Side-chain replacements in a nanobody directed at a UPF0102 protein

The starting design was a nanobody of 115 residues, modelled against a helical face and neighbouring strands of the UPF0102 protein CZ674_05215 from Actinomycetota. A computational model judged predicted interfaces, so every structure and binding change described here was calculated, not measured.

Target sequence: MKDRAQTGRIGEDLAAEHLERQGYQIIDRNWRCSLGELDIVAFAGGLTVAVEVKTRRSARFGPPLEAITEEKLARLRLLAVEWMRAHDRRGRIRLDAIGIELKPEGRARIQHVEAMS

Starting nanobody sequence: EVQLVESGGGLVQAGESLRLSCAASGSTSGINLMGWYRQPPGKQREGVAAITSEGYASYAESVKGRFAISKANAKNTVYLQMNSLRPEDTAVYYCKVRREGRRYWGQGTQVTVSS

The two are predicted to dock like this:
């Protein structure tokens, strides 16, 4: 529990900072509903973006984004639609992914994939 | 309330080094991340480097390999070691702290790199 939860928090903080550096405004984090959770919802250039964050502590694995299955992607789309409805927002929402690798020496590698669907 | 005090700015020649520091005081428990932004003359503020309370660092592409961010855990102080400075690194450098979802900014310190 502690190690996995801590790893997730570190990754999400780095992802949020990455988005802010790129000019995004963070408008929600860790939003839950009956369908699941959205990690980050951000706004940039008139577009609402739901961001899935995947974090790992090792460089042994393949790309973090390959771990997002079609099933997970479909669920993220439903969550994004529900977030828009719950916040009385209209328009398109984009789905992004941010992969975070936490290296043993204290470096973090960040990969941001826009419009992953 | 978090107060940030920056120091270490100045005028240097291209290729030289500077070390910036930023000490956080006040309500410092719950700080998740500390970092540096810069605002070049006539341009928008841009992110430079950040480090989490657990010690994980990230950098803007333009400074990777030249700048190193670090922190002193017991002092709530973050440092930015800036090596191989270039004229395009000239900017006002700002310390930023994120604590419990809020962002706090320092006053800024001028770094000028002459050719």
């Amino acid at each position: 529990m502690k190690d996995r939860a801590q790893t997730g928090r570190i990754g999400e903080d780095l992802a949020a900072e990455h988005l802010e550096r790129q000019g995004y405004q963070i408008i929600d984090r860790n939003w839950r509903c009956s369908l699941g959770e959205l990690d980050i919802v951000a706004f940039a250039g008139g577009l609402t973006v739901a961001v899935e964050v995947k974090t790992r502590r090792s460089a042994r694995f393949g790309p973090p984004l390959e771990a997002i299955t079609e099933e997970k992607l479909a669920r993220l789309r439903l969550l994004a639609v529900e977030w828009m409805r719950a916040h009385d927002r209209r328009g398109r929402i984009r789905l992004d992914a941010i992969g975070i690798e936490l290296k043993p020496e204290g470096r973090a590698r960040i990969q941001h994939v826009e419009a992953m669907s | 309330e978090v107060q940030l005090v920056e120091s270490g700015g100045g005028l240097v020649q291209a290729g030289e080094s500077l070390r910036l520091s930023c000490a956080a005081s006040g309500s410092t428990s719950g700080i998740n991340l500390m970092g540096w932004y810069r605002q070049p003359p006539g341009k928008q503020r841009e992110g430079v480097a950040a480090i989490t309370s657990e010690g994980y660092a990230s950098y803007a592409e333009s400074v990777k390999g030249r700048f190193a961010i670090s922190k002193a855990n017991a002092k709530n102080t973050v440092y930015l070691q800036m090596n191989s400075l270039r004229p395009e690194d000239t900017a006002v450098y700002y310390c930023k702290v994120r604590r419990e979802g809020r962002r706090y900014w320092g006053q800024g310190t001028q770094v000028t790199v002459s050719s």

Residues are numbered sequentially along each chain, not by an antibody scheme. Nanobody L33, Y37 and A50 gathered around E17 on the target helix, while K96, R98 and R103 of CDR3 formed salt bridges with target E17, E20 or both. In CDR2, T52 rested on target L14, Y56 lay against target I10, L102 and G106, and the backbone of A57 paired with target G106 and A108.

Each mutant carried one nanobody replacement and was compared with the parent sequence, meaning the best design up to that point.

The replacement L33F, in CDR1, pushed predicted binding sharply downward. Leucine had packed against target E17, but with phenylalanine the complex could not be modelled reliably. The rigid ring may have been too bulky for the space beside the helix.

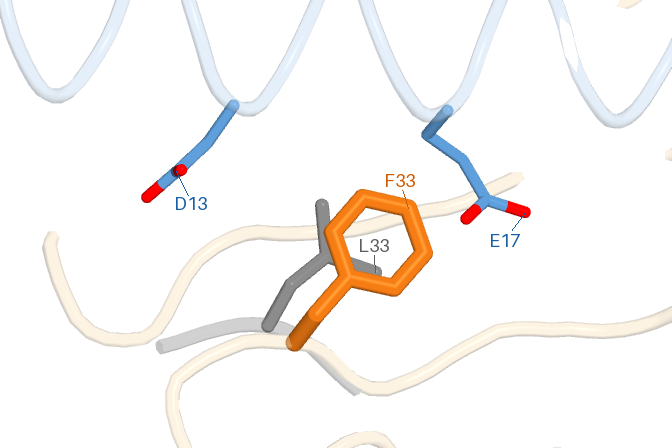
L33F beside target D13 and E17, with the old side chain in gray, the new one in orange and target residues in blue. Here and below, any dashes link polar atoms that lie close in one sampled model; the description keeps to bonds found in a majority of the models.

Predicted affinity after A57Y, in CDR2, stood above that of the parent sequence. Tyrosine kept the backbone hydrogen bonds that alanine had made with target G106 and A108, and added packing on G106 and R107. Glycine leaves its backbone exposed to a flat ring, which probably helped. A57Y was carried forward.

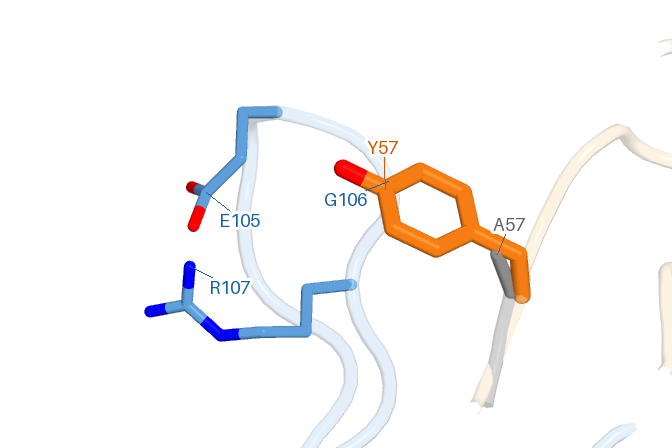
A57Y with target E105, G106 and R107.

With Y57K, modelled affinity was greatly diminished relative to the new parent. The backbone bonds survived, but the packing on target G106 and R107 disappeared. Lysine has no flat face to offer, and its positive charge may also have been unwelcome near R107.

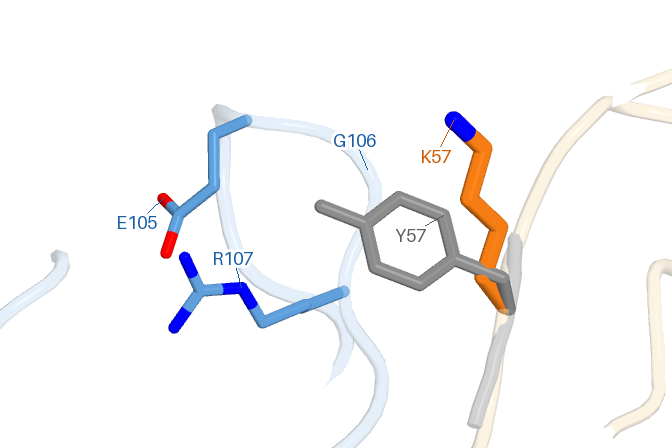
Y57K with target E105, G106 and R107.

When Y56F was tried in CDR2, computed binding held steady. Removing the hydroxyl cost a hydrogen bond to target R57, but phenylalanine packed against that arginine and still covered target I10, L102 and G106. The ring evidently mattered more than the hydroxyl. The parent sequence kept its tyrosine.

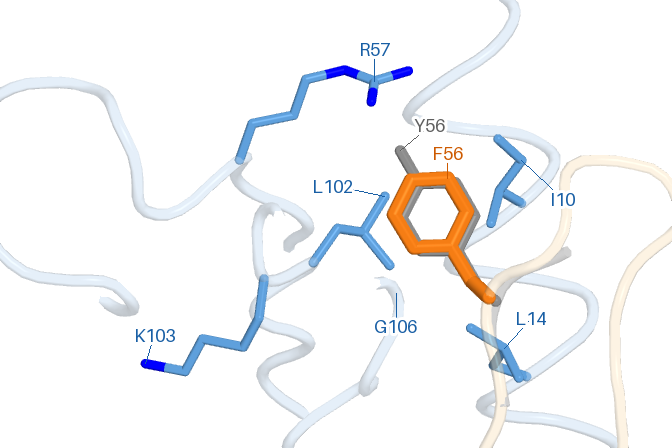
Y56F among target I10, L14, R57, L102, K103 and G106.

With Y57E in place, the nanobody was predicted to underperform the parent sequence. Glutamate preserved both backbone bonds but lost the ring's packing. Its negative charge might explain why it fared less badly than lysine beside target R107, although no salt bridge appeared.

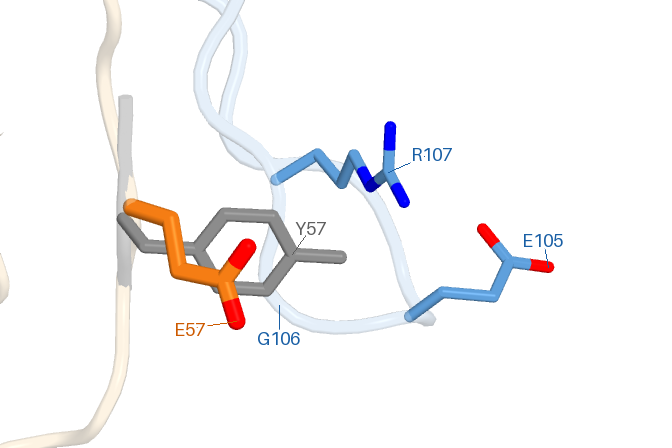
Y57E with target E105, G106 and R107.

Y56W gave a weaker predicted binder. Tryptophan still packed on target I10, L102 and G106 and also reached K103, but it lost contact with target R57. Since phenylalanine had been tolerated, the missing hydrogen bond was an unlikely cause, and the larger ring system probably fitted less well.

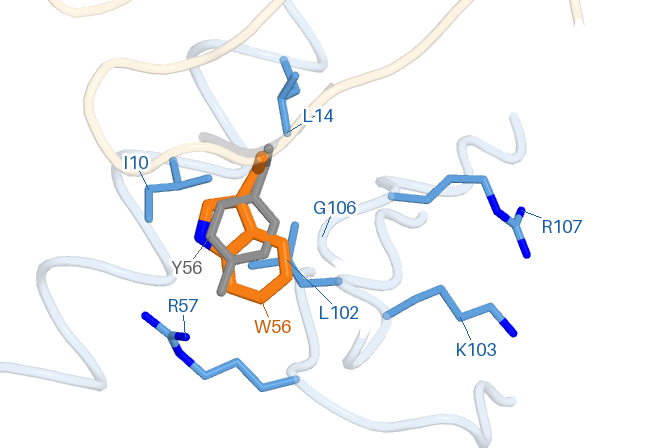
Y56W among target residues including I10, R57, L102, K103 and G106.

T52W, also in CDR2, drove computed binding far down. The small threonine had rested on target L14, whereas the tryptophan mutant yielded no dependable binding arrangement. Crowding against the helix was a plausible cause, though there were no contacts to confirm it.

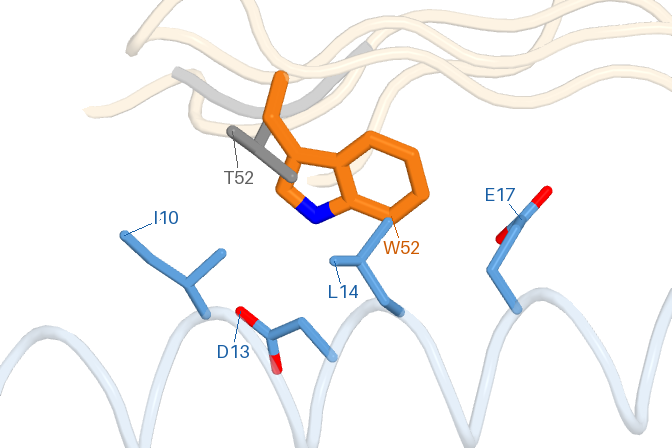
T52W beside target I10, D13, L14 and E17.

Modelled affinity after Y56I stood far below that of the parent sequence. Isoleucine kept target I10 and G106 and picked up L14 and A108, but no longer reached L102 or R57. A salt bridge gained between nanobody R98 and target E17 did not compensate. Hydrophobicity alone seemed insufficient at position 56, where a six-membered ring spanned the site better.

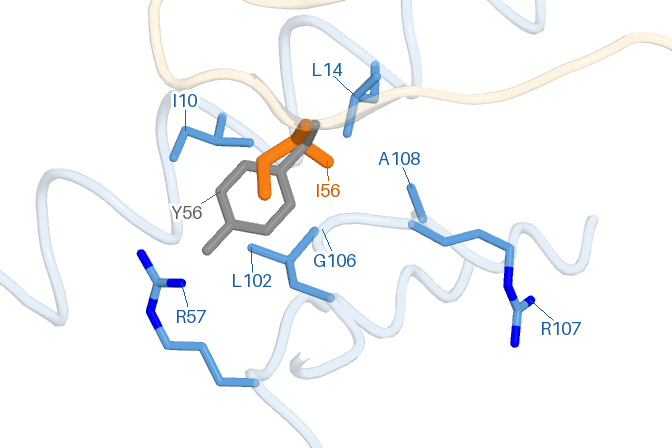
Y56I among target residues including I10, L14, R57, L102, G106 and A108.

With N32R, in CDR1, predicted affinity improved over the parent sequence. Asparagine had only grazed target D13, while the longer arginine formed a salt bridge with it and packed on target R9. This brought a positive charge close to target R9 and R29, but the new contacts apparently outweighed the repulsion, and nanobody R98 no longer sat near R29. The parent sequence now carried A57Y and N32R.

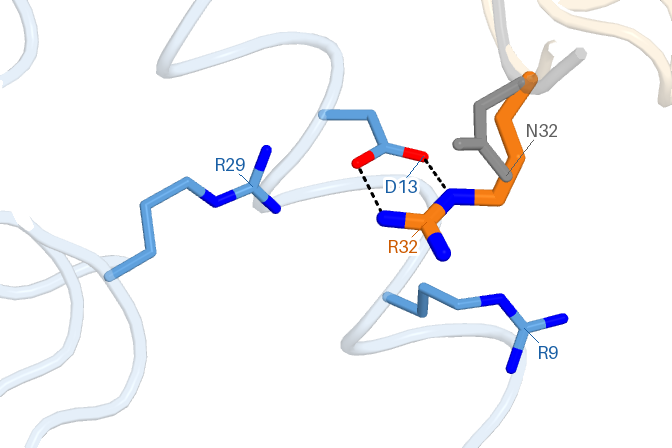
N32R with target R9, D13 and R29.

When Y57L was tried, binding dropped steeply in the model. Leucine lost the packing on target G106 and R107 as well as the backbone bond to A108, and nanobody R98 again approached the like charge of target R29. A branched hydrophobic group was apparently no substitute for the flat ring.

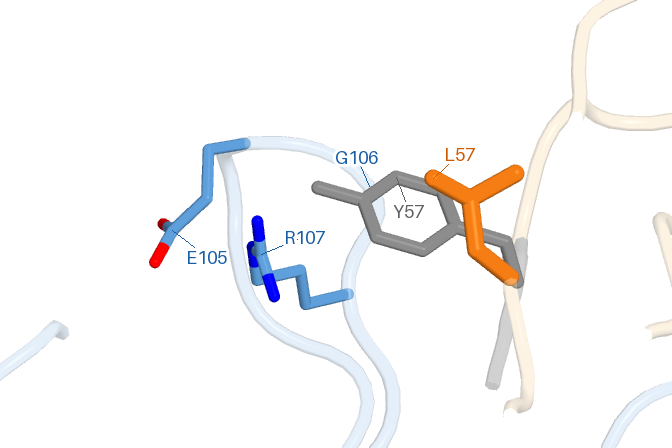
Y57L with target E105, G106 and R107.

With Y57E introduced again, this time alongside R32, the mutant fell short of its parent in predicted binding. As before, the backbone bonds remained and the side-chain packing was lost. Nanobody R98 also lay near target R29. The preference for tyrosine thus held in both backgrounds.

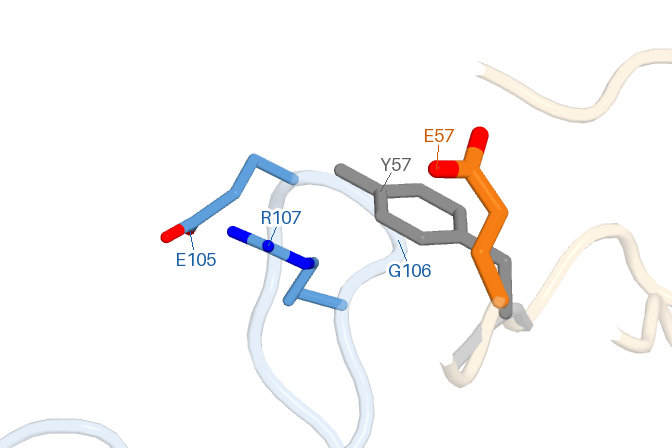
Y57E with target E105, G106 and R107.

A50W, in CDR2, produced a much poorer binder by prediction. Tryptophan kept alanine's contact with target E17 and extended to R21, while the hydrogen bond from nanobody S58 to R21 was lost. Nanobody R98 gained a salt bridge to E17, yet the bulky ring probably disturbed the fit around R21 more than such additions could repay.

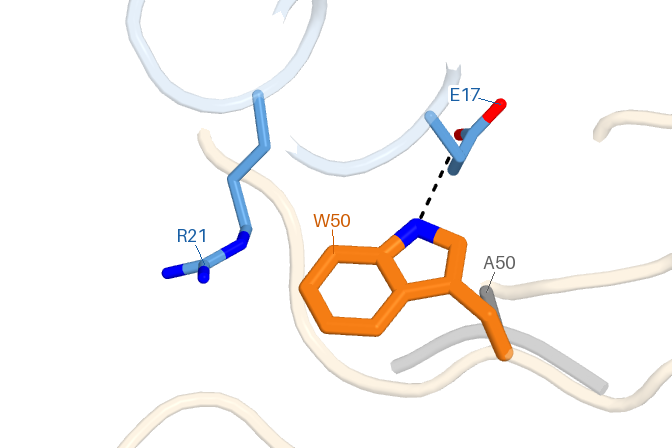
A50W with target E17 and R21.

R32F sent modelled binding sharply downward. Arginine had paired with target D13 and packed on R9, but the phenylalanine mutant could not be placed on the target with confidence. A nonpolar ring cannot form that salt bridge and was presumably ill suited to such a charged patch.

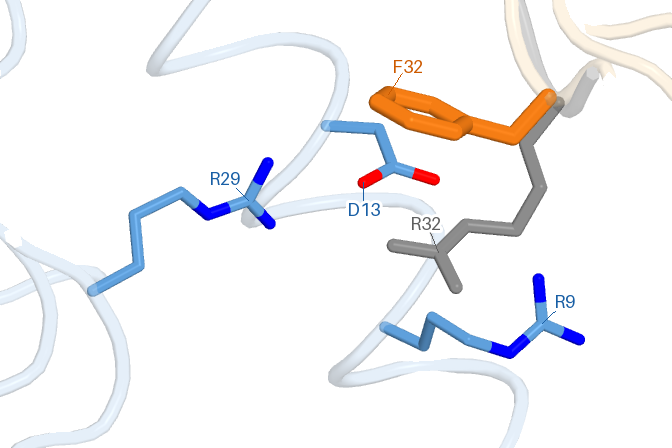
R32F with target R9, D13 and R29.

Computed affinity after R32S lay below that of the parent sequence. Serine hydrogen bonded to target D13 but gave up the salt bridge and the packing on R9. In CDR3, R98 gained a salt bridge to target E17 while nearing R29, and R103 packed on target E20. Like the original asparagine, a short neutral side chain seemed to serve less well than arginine.

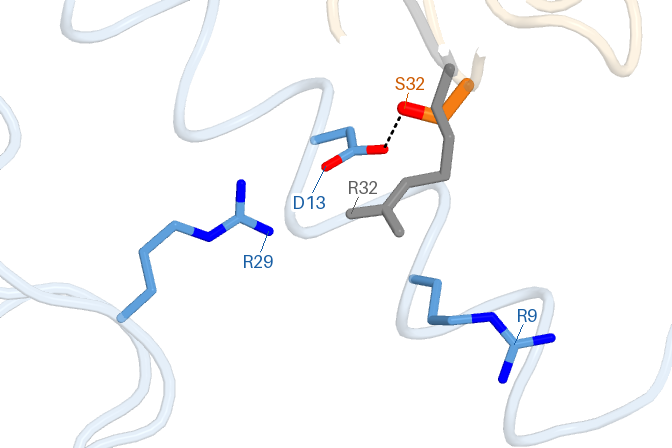
R32S with target R9, D13 and R29.

L33K left predicted affinity severely diminished. In this parent, leucine packed on target D13, L14 and E17, and replacing it left no trustworthy model of the complex. Although the nearby acids might seem to invite lysine, the two replacements at this position suggested a need for a nonpolar side chain of leucine's size and shape.

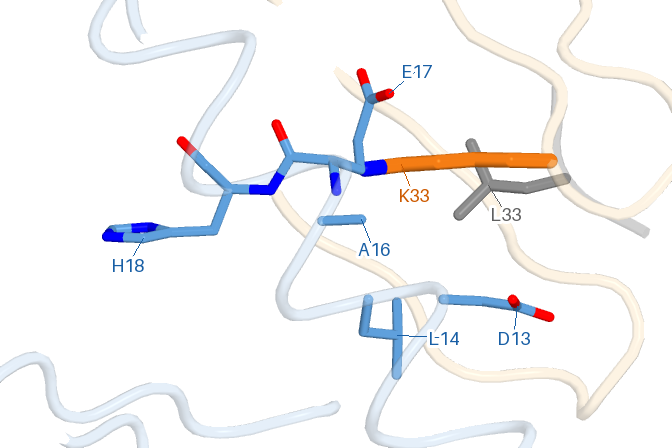
L33K, laid onto the earlier design's pose, with target D13, L14, A16, E17 and H18.

When S58Y was tried in CDR2, calculated binding stayed about level. Tyrosine exchanged serine's hydrogen bond to target R21 for packing on R21 and I110, while nanobody A50 lost contact with target E17. The gains and losses appeared to cancel, and serine was kept.

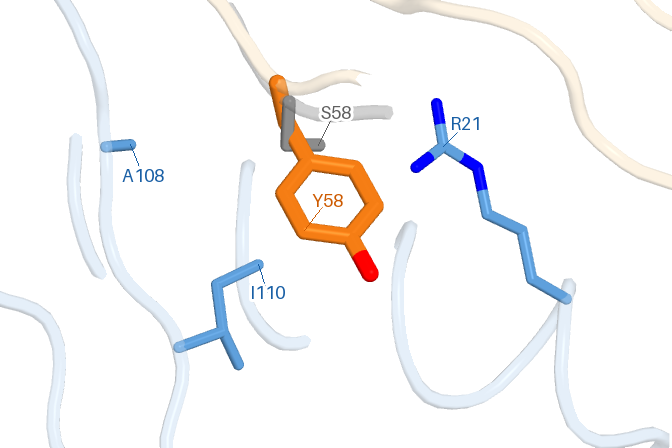
S58Y with target R21, A108 and I110.

With S58M in place, the nanobody was predicted to outperform the parent sequence. Methionine also gave up the hydrogen bond to target R21, but packed on target E17, H18 and I110, and R21 now bonded to the backbone of nanobody W36 and A49. The flexible chain probably filled the space between helix and strand better than serine or a rigid ring, while leaving R21 free to find other partners. S58M joined the parent sequence.

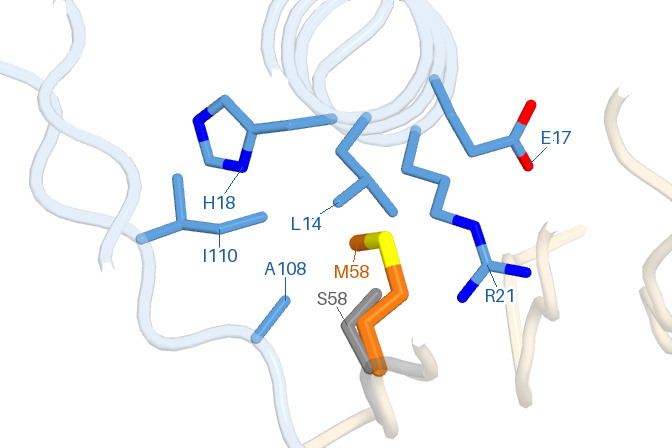
S58M among target L14, E17, H18, R21, A108 and I110.

K96M, in CDR3, brought essentially no change in predicted binding. Lysine's salt bridges to target E17 and E20 were lost, as was the bond from nanobody W36 to target R21, and methionine only brushed E17. Neighbours may have compensated, since nanobody R98 gained a salt bridge to E17, Y37 packed on E17, and R103 packed on E20. The parent retained lysine.

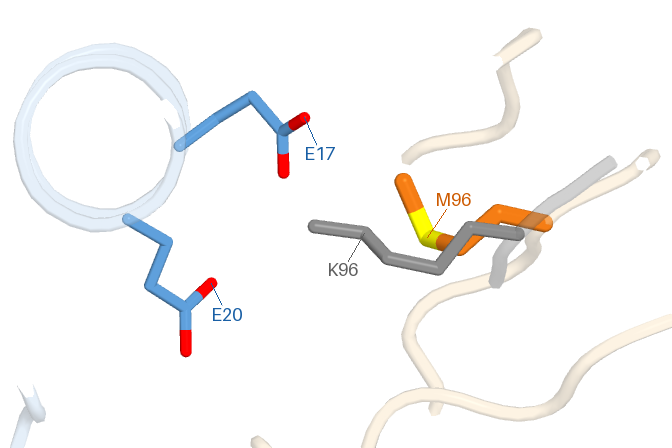
K96M with target E17 and E20.

R103A, also in CDR3, moved computed binding neither up nor down appreciably. By this stage arginine had only marginal contact with target E20, so little was lost when alanine made no lasting contact at all. Nanobody Y37 gained packing on target E17. The replacement was not adopted.

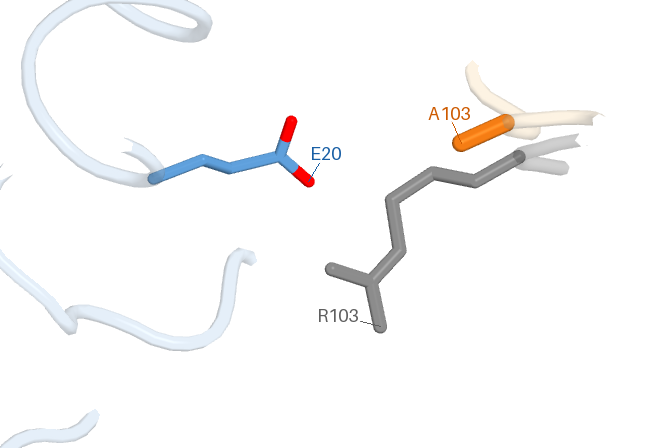
R103A with target E20.

The best design overall therefore combined N32R, A57Y and S58M. Its interface was modelled with confidence, and it was predicted to bind far better than the starting nanobody.

Final nanobody sequence: EVQLVESGGGLVQAGESLRLSCAASGSTSGIRLMGWYRQPPGKQREGVAAITSEGYYMYAESVKGRFAISKANAKNTVYLQMNSLRPEDTAVYYCKVRREGRRYWGQGTQVTVSS

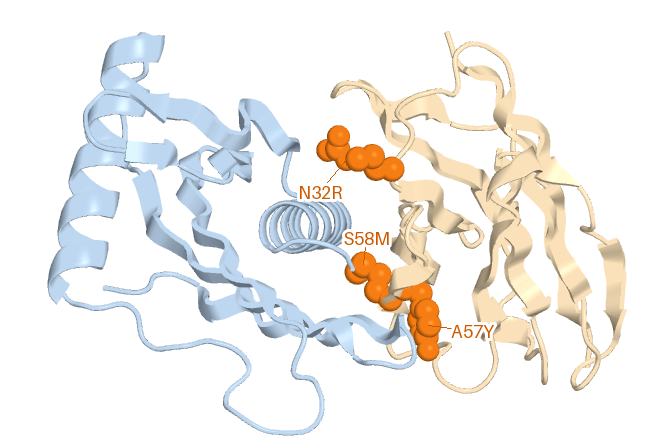
The whole final complex, with the target in pale blue, the nanobody in pale orange and the side chains that differ from the start as orange spheres.

For this target, the predictions favored an interface carried largely by CDR1 and CDR2. Nanobody position 56 called for tyrosine or phenylalanine against target I10, L102 and G106. Position 57 did best with tyrosine, adding packing on target G106 and R107 to the backbone pairing. Position 58 favored flexible, nonpolar methionine reaching target H18 and I110. Along the helix, the preferred residues were arginine at position 32, paired with target D13, leucine at 33, and small side chains at 50 and 52. CDR3 supplied positive charge opposite target E17 and E20, although K96 and R103 could each be replaced singly at little predicted cost.

The predictions argued against tryptophan at nanobody positions 50, 52 and 56, phenylalanine at 32 or 33, lysine at 33, and shortening R32 to serine. They also disfavored exchanging the ring at 56 or 57 for any of the nonaromatic side chains tried, whether charged or hydrophobic.